Our target is a GIY-YIG domain-containing protein from the Patescibacteria group.

Here is its sequence: MFYVYILRTTANTLYSGQTNNLKRRVEEHATLGGRASKYIKRFLGCKLVYYEIWPTRSKAMRREIELKKLSHIEKETLIKQNQIPLTNF

And here is our starting minibinder: QLFSLDFYVSKENDEDGILSLRLRGKKIYILIDGDYAQILAEDDDGVKRPIPASNFSSEEKKAIKKAIEQ

Backbone model:
């Protein structure tokens, strides 16, 4: 199972990546700064704001390339289109 | 509610807030992040992608809200 994701930094930059282990990638970032237990969707210095789950590495890599080609504004649009405020339910 | 929905509630971690439901035979994944949710649906190729709230009827939104509140 392969994750394609977007992180937002504290400097408000957007980073896209691909991993077969999203939890370990999050934990690797968190362990550099401490042992806080509340880190799954919030990194020290980064926040997970978008992800997809792909069945094959080759398809996930193609999707990652597509995301890396997006401008900052295009990534923001993708994120906003796929976030639903809980008050909208 | 007059319609029965198949629900599978799954939390990977108490802090993750991951919920999976079966809605009209389709499995959906609900990820809660603070004041926001992202809803993923699986397509025929096994890809789980975010889908917009506009893809759901008022009845489906009510069912999703009820499942989130549990």
């Amino acid at each position: 199972m392969f994750y394609v994701y977007i992180l937002r930094t504290t400097a408000n930059t957007l980073y896209s990546g691909q991993t077969n282990n999203l939890k370990r990638r999050v934990e690797e970032h968190a362990t550099l700064g401490g042992r806080a237990s509340k880190y799954i969707k919030r990194f020290l210095g980064c926040k997970l704001v978008y992800y997809e789950i792909w069945p094959t590495r080759s398809k996930a890599m193609r999707r990652e390339i597509e995301l890396k080609k997006l401008s900052h504004i295009e990534k923001e649009t993708l994120i906003k289109q796929n976030q639903i405020p809980l008050t909208n339910f | 509610q007059l319609f029965s929905l198949d629900f599978y509630v799954s939390k990977e971690n108490d802090e993750d807030g991951i919920l999976s439901l079966r809605l009209r035979g389709k499995k959906i994944y609900i990820l809660i992040d603070g004041d926001y949710a992202q809803i993923l649906a699986e397509d025929d190729d096994g890809v789980k992608r975010p889908i917009p709230a506009s893809n759901f009827s008022s009845e489906e939104k009510k069912a999703i809200k009820k499942a989130i509140e549990q």

Every structure and every shift in binding that follows is computed, and none has been checked by measurement.

We begin with L40F, on the binder's fourth strand. All told, this mutant is predicted to bind far more weakly than the starting design. The leucine rests against the target's Y51 and I53, but with phenylalanine there is no reliable placement of the binder at all. Perhaps the rigid ring is too bulky for this spot. The starting design remains the current lead.

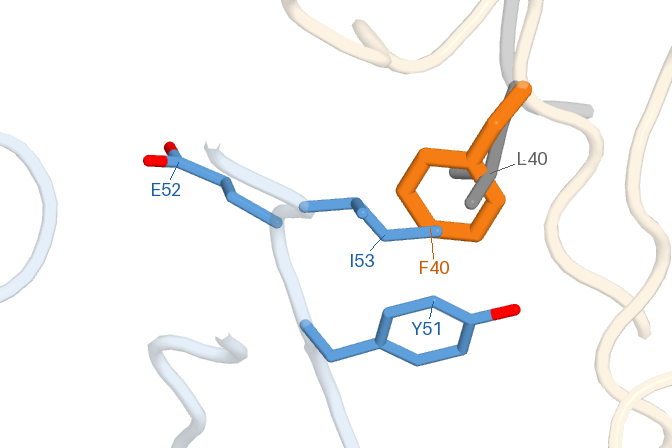
Here is L40F, with the old side chain in gray, the new one in orange, and target residues Y51, E52 and I53 in blue. Throughout, dashed lines are the polar contacts of just the one model drawn; only those that persist from model to model count as bonds in the text.

The binder bearing L31I and P50N is expected to engage the target less tightly than the current lead does. Originally, L31 touches the target's Y51, and P50 its Y50 and N82. The mutant's bound arrangement is uncertain, so we cannot trace new contacts or tell which mutation is responsible.

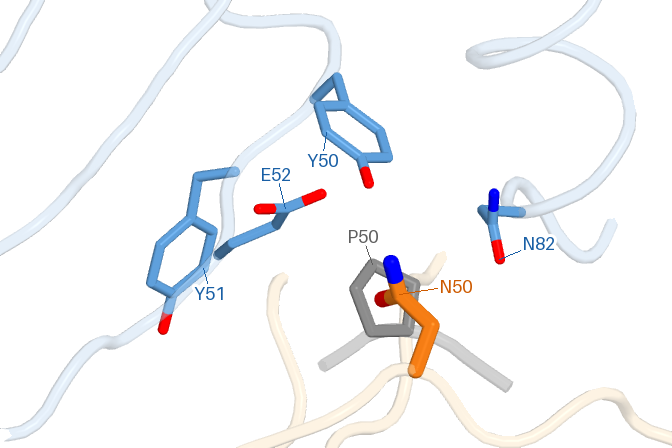
P50N is shown beside target residues Y50, Y51, E52 and N82.

Think of Q38S, on the fourth strand, as a large predicted upgrade to binding. The glutamine only grazes the target's V49, Y50, Y51 and N82, and the serine just brushes N82 and Q83. The gains come elsewhere: binder I18 reaches target L22 and L48, and binder Y29 reaches target I53, although binder R49 and P50 stop resting on target W54 and N82. Plausibly, a smaller side chain lets the surrounding hydrophobic surfaces settle together. We carry Q38S forward.

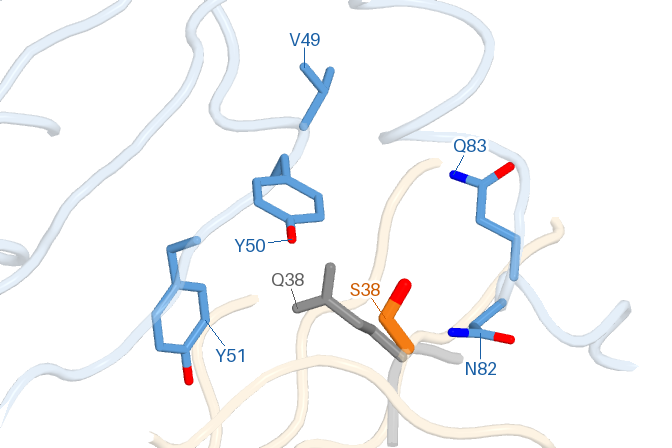
Q38S is shown with target residues V49, Y50, Y51, N82 and Q83.

Next come D16N and D33W together. All told, this mutant is computed to bind far more weakly than the current lead. Binder position 16, in a loop, loses touch with target V26 and sheds a charge near target E27. On the third strand, tryptophan turns glancing contacts into packing against target V49, Y50 and Q83. Meanwhile, binder I18 leaves target L22 and binder L31 leaves target Y50, so the new packing may come at its neighbors' expense.

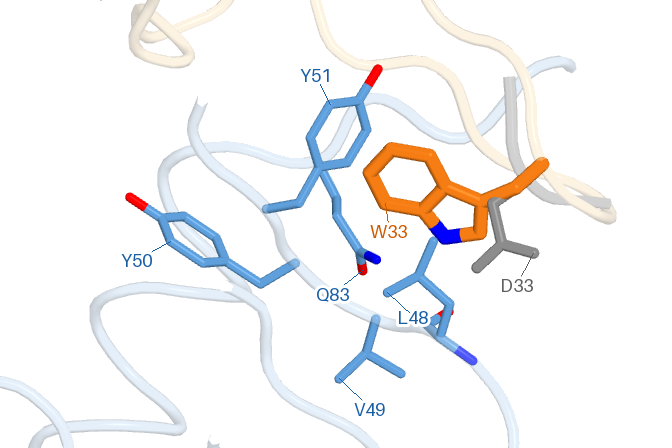
D33W appears near target V49, Y50 and Q83, with the old binder laid onto the new pose.

The binder bearing V47I and I51Y is predicted to hold the target far less tightly than the current lead does. Beforehand, binder V47 leans on target W54, and binder I51 hardly reaches target N82. Both mutations add bulk, but no trustworthy complex emerges, so contacts cannot explain the loss.

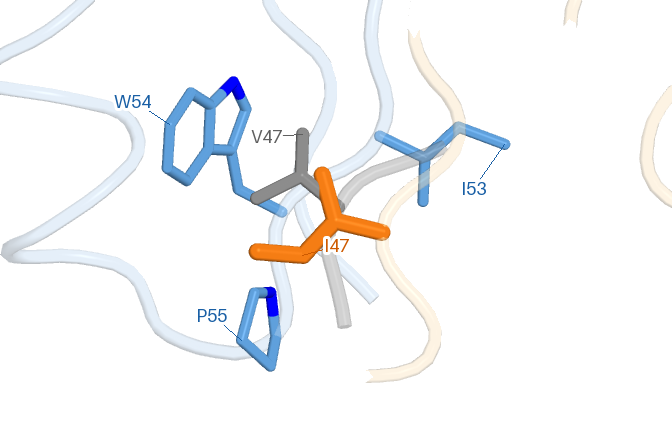
V47I is shown beside target residues I53, W54 and P55.

Think of A37F with K48F as a predicted upgrade to binding. On the fourth strand, binder position 37 keeps its backbone hydrogen bond to target I84, while its side-chain packing spreads from target F89 to I84 and L86 as well. On the fifth strand, binder F48 keeps the lysine's backbone bond and packing with target I53. Both rings seem suited to these hydrophobic partners, though we cannot divide the credit. Both join Q38S in the current lead.

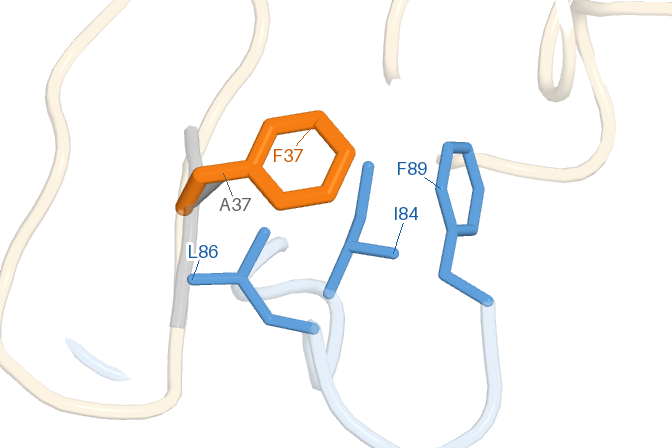
A37F is shown with target residues I84, L86 and F89.

All told, the D16N and Y36F mutant is expected to bind about as well as the current lead. Binder D16 now hydrogen-bonds to target Y3 and the backbone of K23; the asparagine touches target V26 instead, and binder D33 gains a salt bridge to target K47. Binder F36 covers target Q83, I84 and P85 just as tyrosine does, suggesting that the hydroxyl is dispensable. We keep neither mutation.

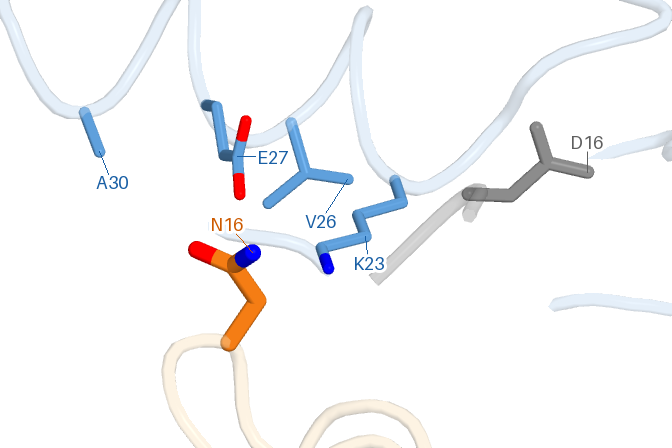
D16N appears near target K23, V26 and E27, with the old binder laid onto the new pose.

The binder bearing D33W alone is modelled as engaging the target less tightly than the current lead. Both side chains touch target V49, but tryptophan replaces the aspartate's hydrogen bond to target Q83 with simple packing. Nearby, target N82 loses its hydrogen bond with binder P50, which now just rests against it, and its contact with binder P52. Bulk seems a poor substitute for these polar interactions.

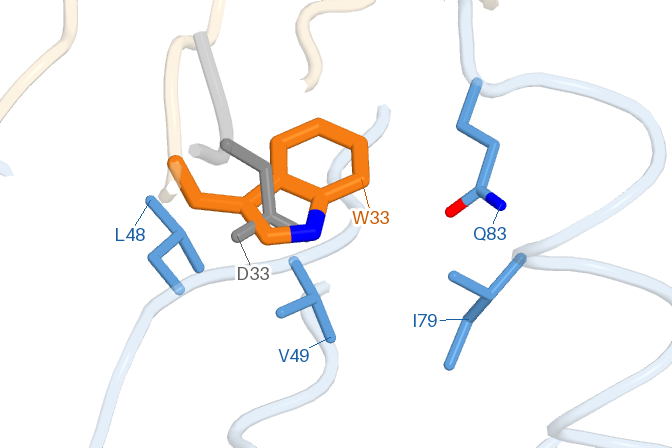
D33W is shown among target residues L48, V49, I79 and Q83.

Think of D16N by itself as neutral for predicted binding. The asparagine keeps the hydrogen bond to target Y3, but gives up packing on that ring and the backbone bond to target K23. Binder D33 again pairs with target K47, which may compensate. The current lead stands.

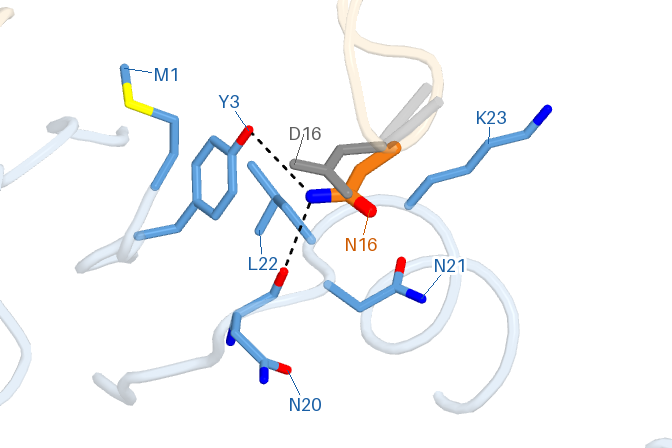
D16N is shown with target residues including Y3, L22 and K23.

Now we pair Y29F with D33W. All told, this mutant is predicted to bind far more weakly than the current lead. The tryptophan again loses the hydrogen bond to target Q83, while binder position 29, on the same strand, keeps target I53 but lets go of Y51. The drop exceeds that for D33W alone, which suggests the tyrosine's hydroxyl matters, at least in this combination.

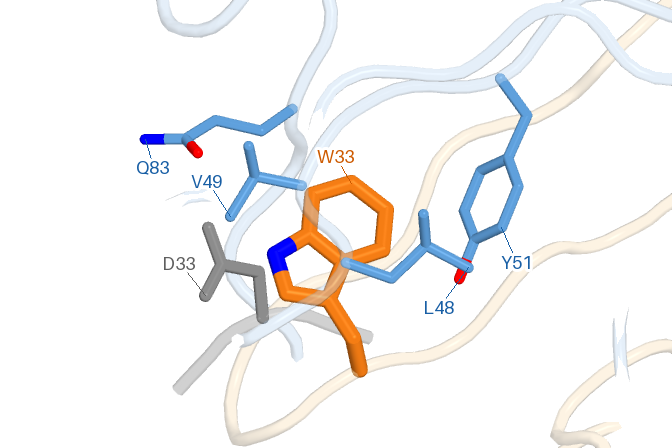
D33W is shown beside target residues L48, V49, Y51 and Q83.

The binder bearing A53M is expected to engage the target far less tightly than the current lead does. This loop alanine sits against target I84. Methionine keeps that contact and adds target F89, which binder I68 also reaches, while binder P52 comes away from target N82. These contacts do not readily explain so large a loss; the longer side chain may crowd the patch.

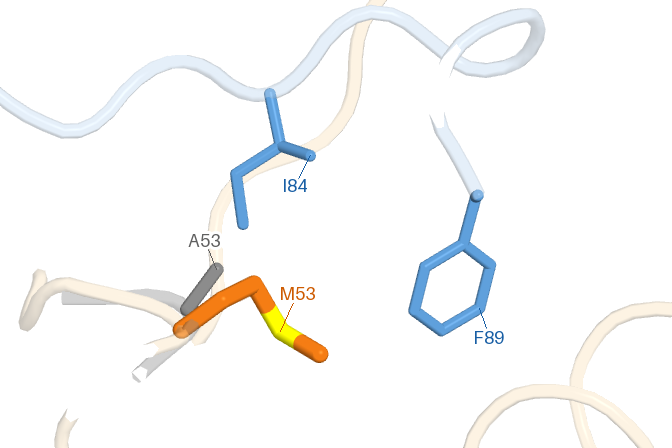
A53M is shown with target residues I84 and F89.

Think of D16N with K62A as another neutral change in computed binding. Binder N16 still bonds to and lies against target Y3, though the backbone bond to target K23 goes. Binder position 62, on the second helix, has no lasting contact with the target as either lysine or alanine. Neither mutation is retained.

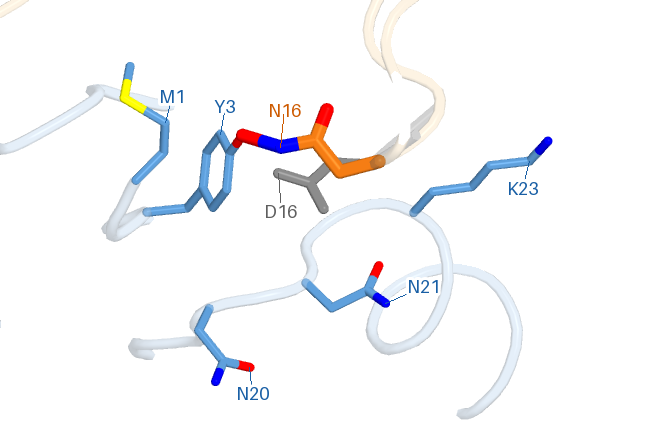
D16N is shown near target residues M1, Y3, N20, N21 and K23.

All told, the R49H mutant is predicted to bind much like the current lead. The arginine, on the fifth strand, puts a positive charge near target R63. Histidine removes that pairing and touches target E52. You might expect a benefit, but apparently the repulsion costs little, and the arginine stays.

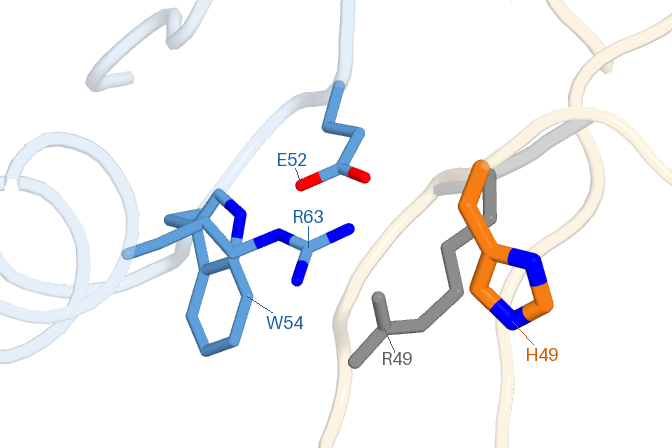
R49H is shown with target residues E52, W54 and R63.

The binder bearing D45Q is computed to engage the target about as tightly as the current lead does. Aspartate and glutamine alike only skim target P55, so this loop position probably lies too far out for its charge to matter much. We leave it unchanged.

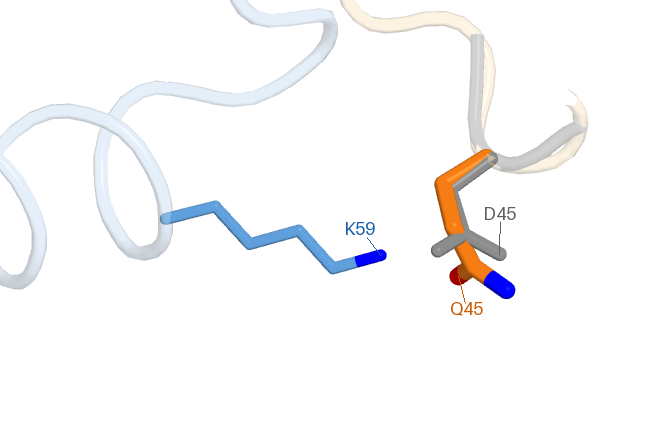
D45Q is shown with target residue K59.

Think of D16N with D45E as neutral in the prediction too. Binder position 16 trades target Y3 and K23 for V26, and the longer acid at 45 still scarcely meets target P55. Both loop positions seem tolerant of conservative changes, and the current lead holds.

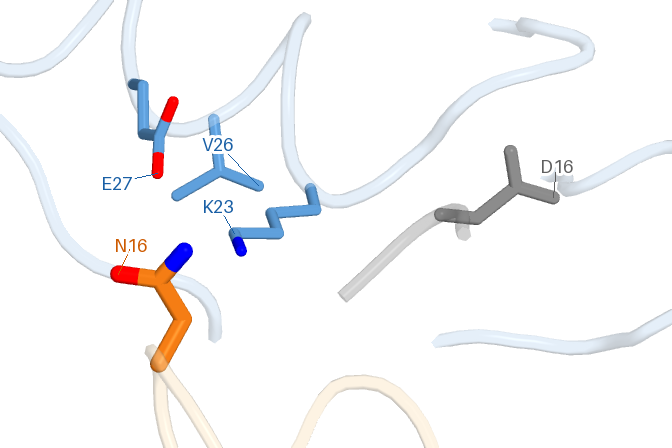
D16N appears near target K23, V26 and E27, with the old binder superimposed on the new pose.

All told, the D33R mutant is expected to bind more weakly than the current lead. Arginine abandons target V49 and Q83 to lie against target L48 and hydrogen-bond to its backbone. Binder D16 gains a salt bridge to target K47, but binder I18, L31 and Y36 lose target L22, Y50 and I84, respectively. As with tryptophan, a large residue here appears to disturb the surrounding fit.

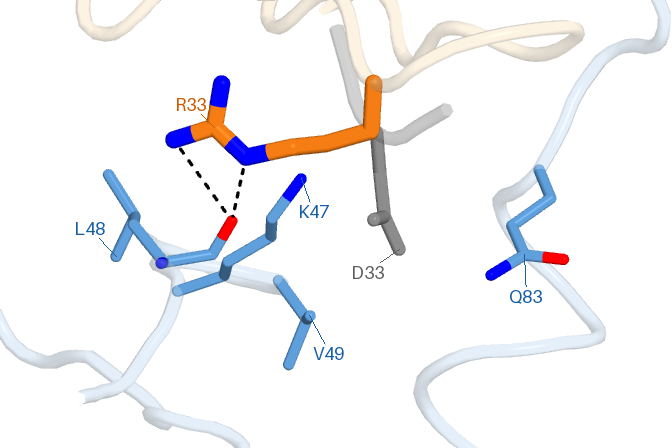
D33R is shown among target residues K47, L48, V49 and Q83.

The binder bearing L40S is predicted to hold the target about as tightly as the current lead does. The leucine's packing against target Y51 fades to a faint touch, while binder E15 and D33 form salt bridges with target K23 and K47. Recalling L40F in the starting design, we might infer that this site accepts shrinking more readily than growing. We keep the leucine.

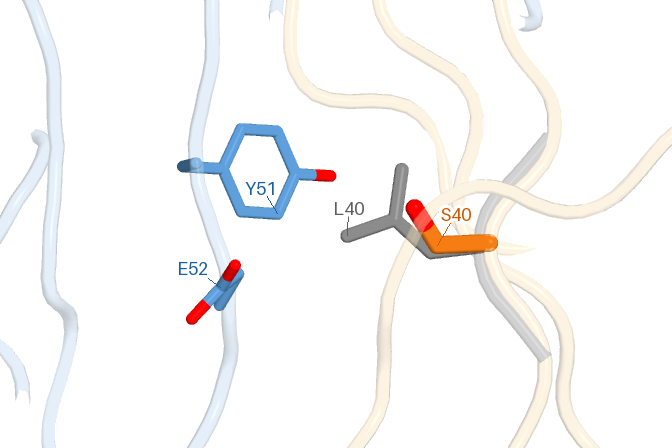
L40S is shown beside target residues Y51 and E52.

Think of I30M with D35L as neutral for modelled binding. Before and after, the binder's backbone hydrogen-bonds to target Y51 at position 30 and to target L86 at position 35. Contacts made through the main chain can survive a side-chain swap, which probably explains the result. Neither mutation is adopted.

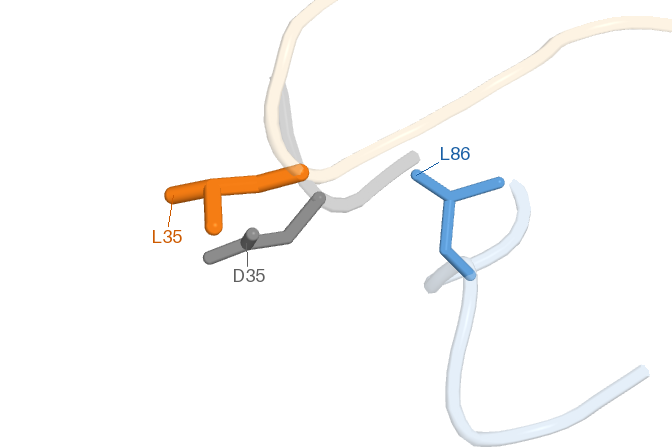
D35L is shown with target residue L86.

So the best design overall carries Q38S, A37F and K48F. It is predicted to bind far better than the start, with a confidently modelled interface.

Here is its sequence: QLFSLDFYVSKENDEDGILSLRLRGKKIYILIDGDYFSILAEDDDGVFRPIPASNFSSEEKKAIKKAIEQ

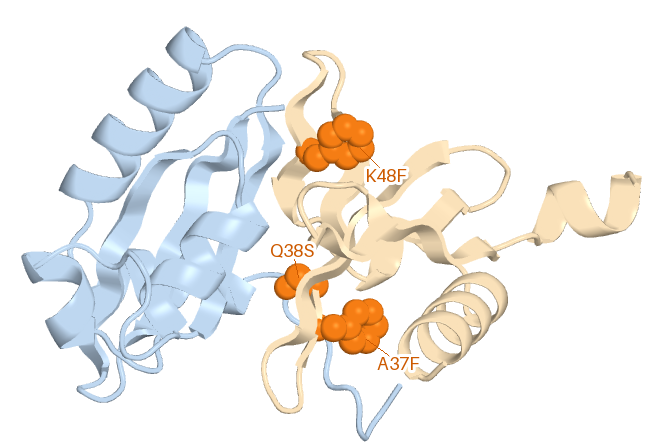
The whole complex shows the target in pale blue and the binder in pale orange, with Q38S, A37F and K48F as orange spheres.

What, then, does this target want? The predictions favor covering two largely hydrophobic surfaces. The target strand from L48 to W54 takes aromatic and aliphatic side chains, the binder's Y29, L31, V47, F48 and P50, with binder I18 extending the cover toward target Y3 and L22. The target loop from Q83 to F89 takes the binder's aromatic Y36 and F37, supported by I39. Backbone hydrogen bonds from binder positions 30, 35, 37 and 48 tie these surfaces down.

The predictions also favor restraint in the binder: a small serine at 38, alanine at 53, and a short, polar aspartate at 33. They argue against tryptophan or arginine at 33, phenylalanine at 40 and methionine at 53, and against the pairs L31I with P50N and V47I with I51Y. Tyrosine looks safer than phenylalanine at 29, while the swaps tried at 16, 45, 49 and 62 appear to matter little. On this target, a larger side chain can touch more and still lower predicted binding, so always look at what its neighbors lose.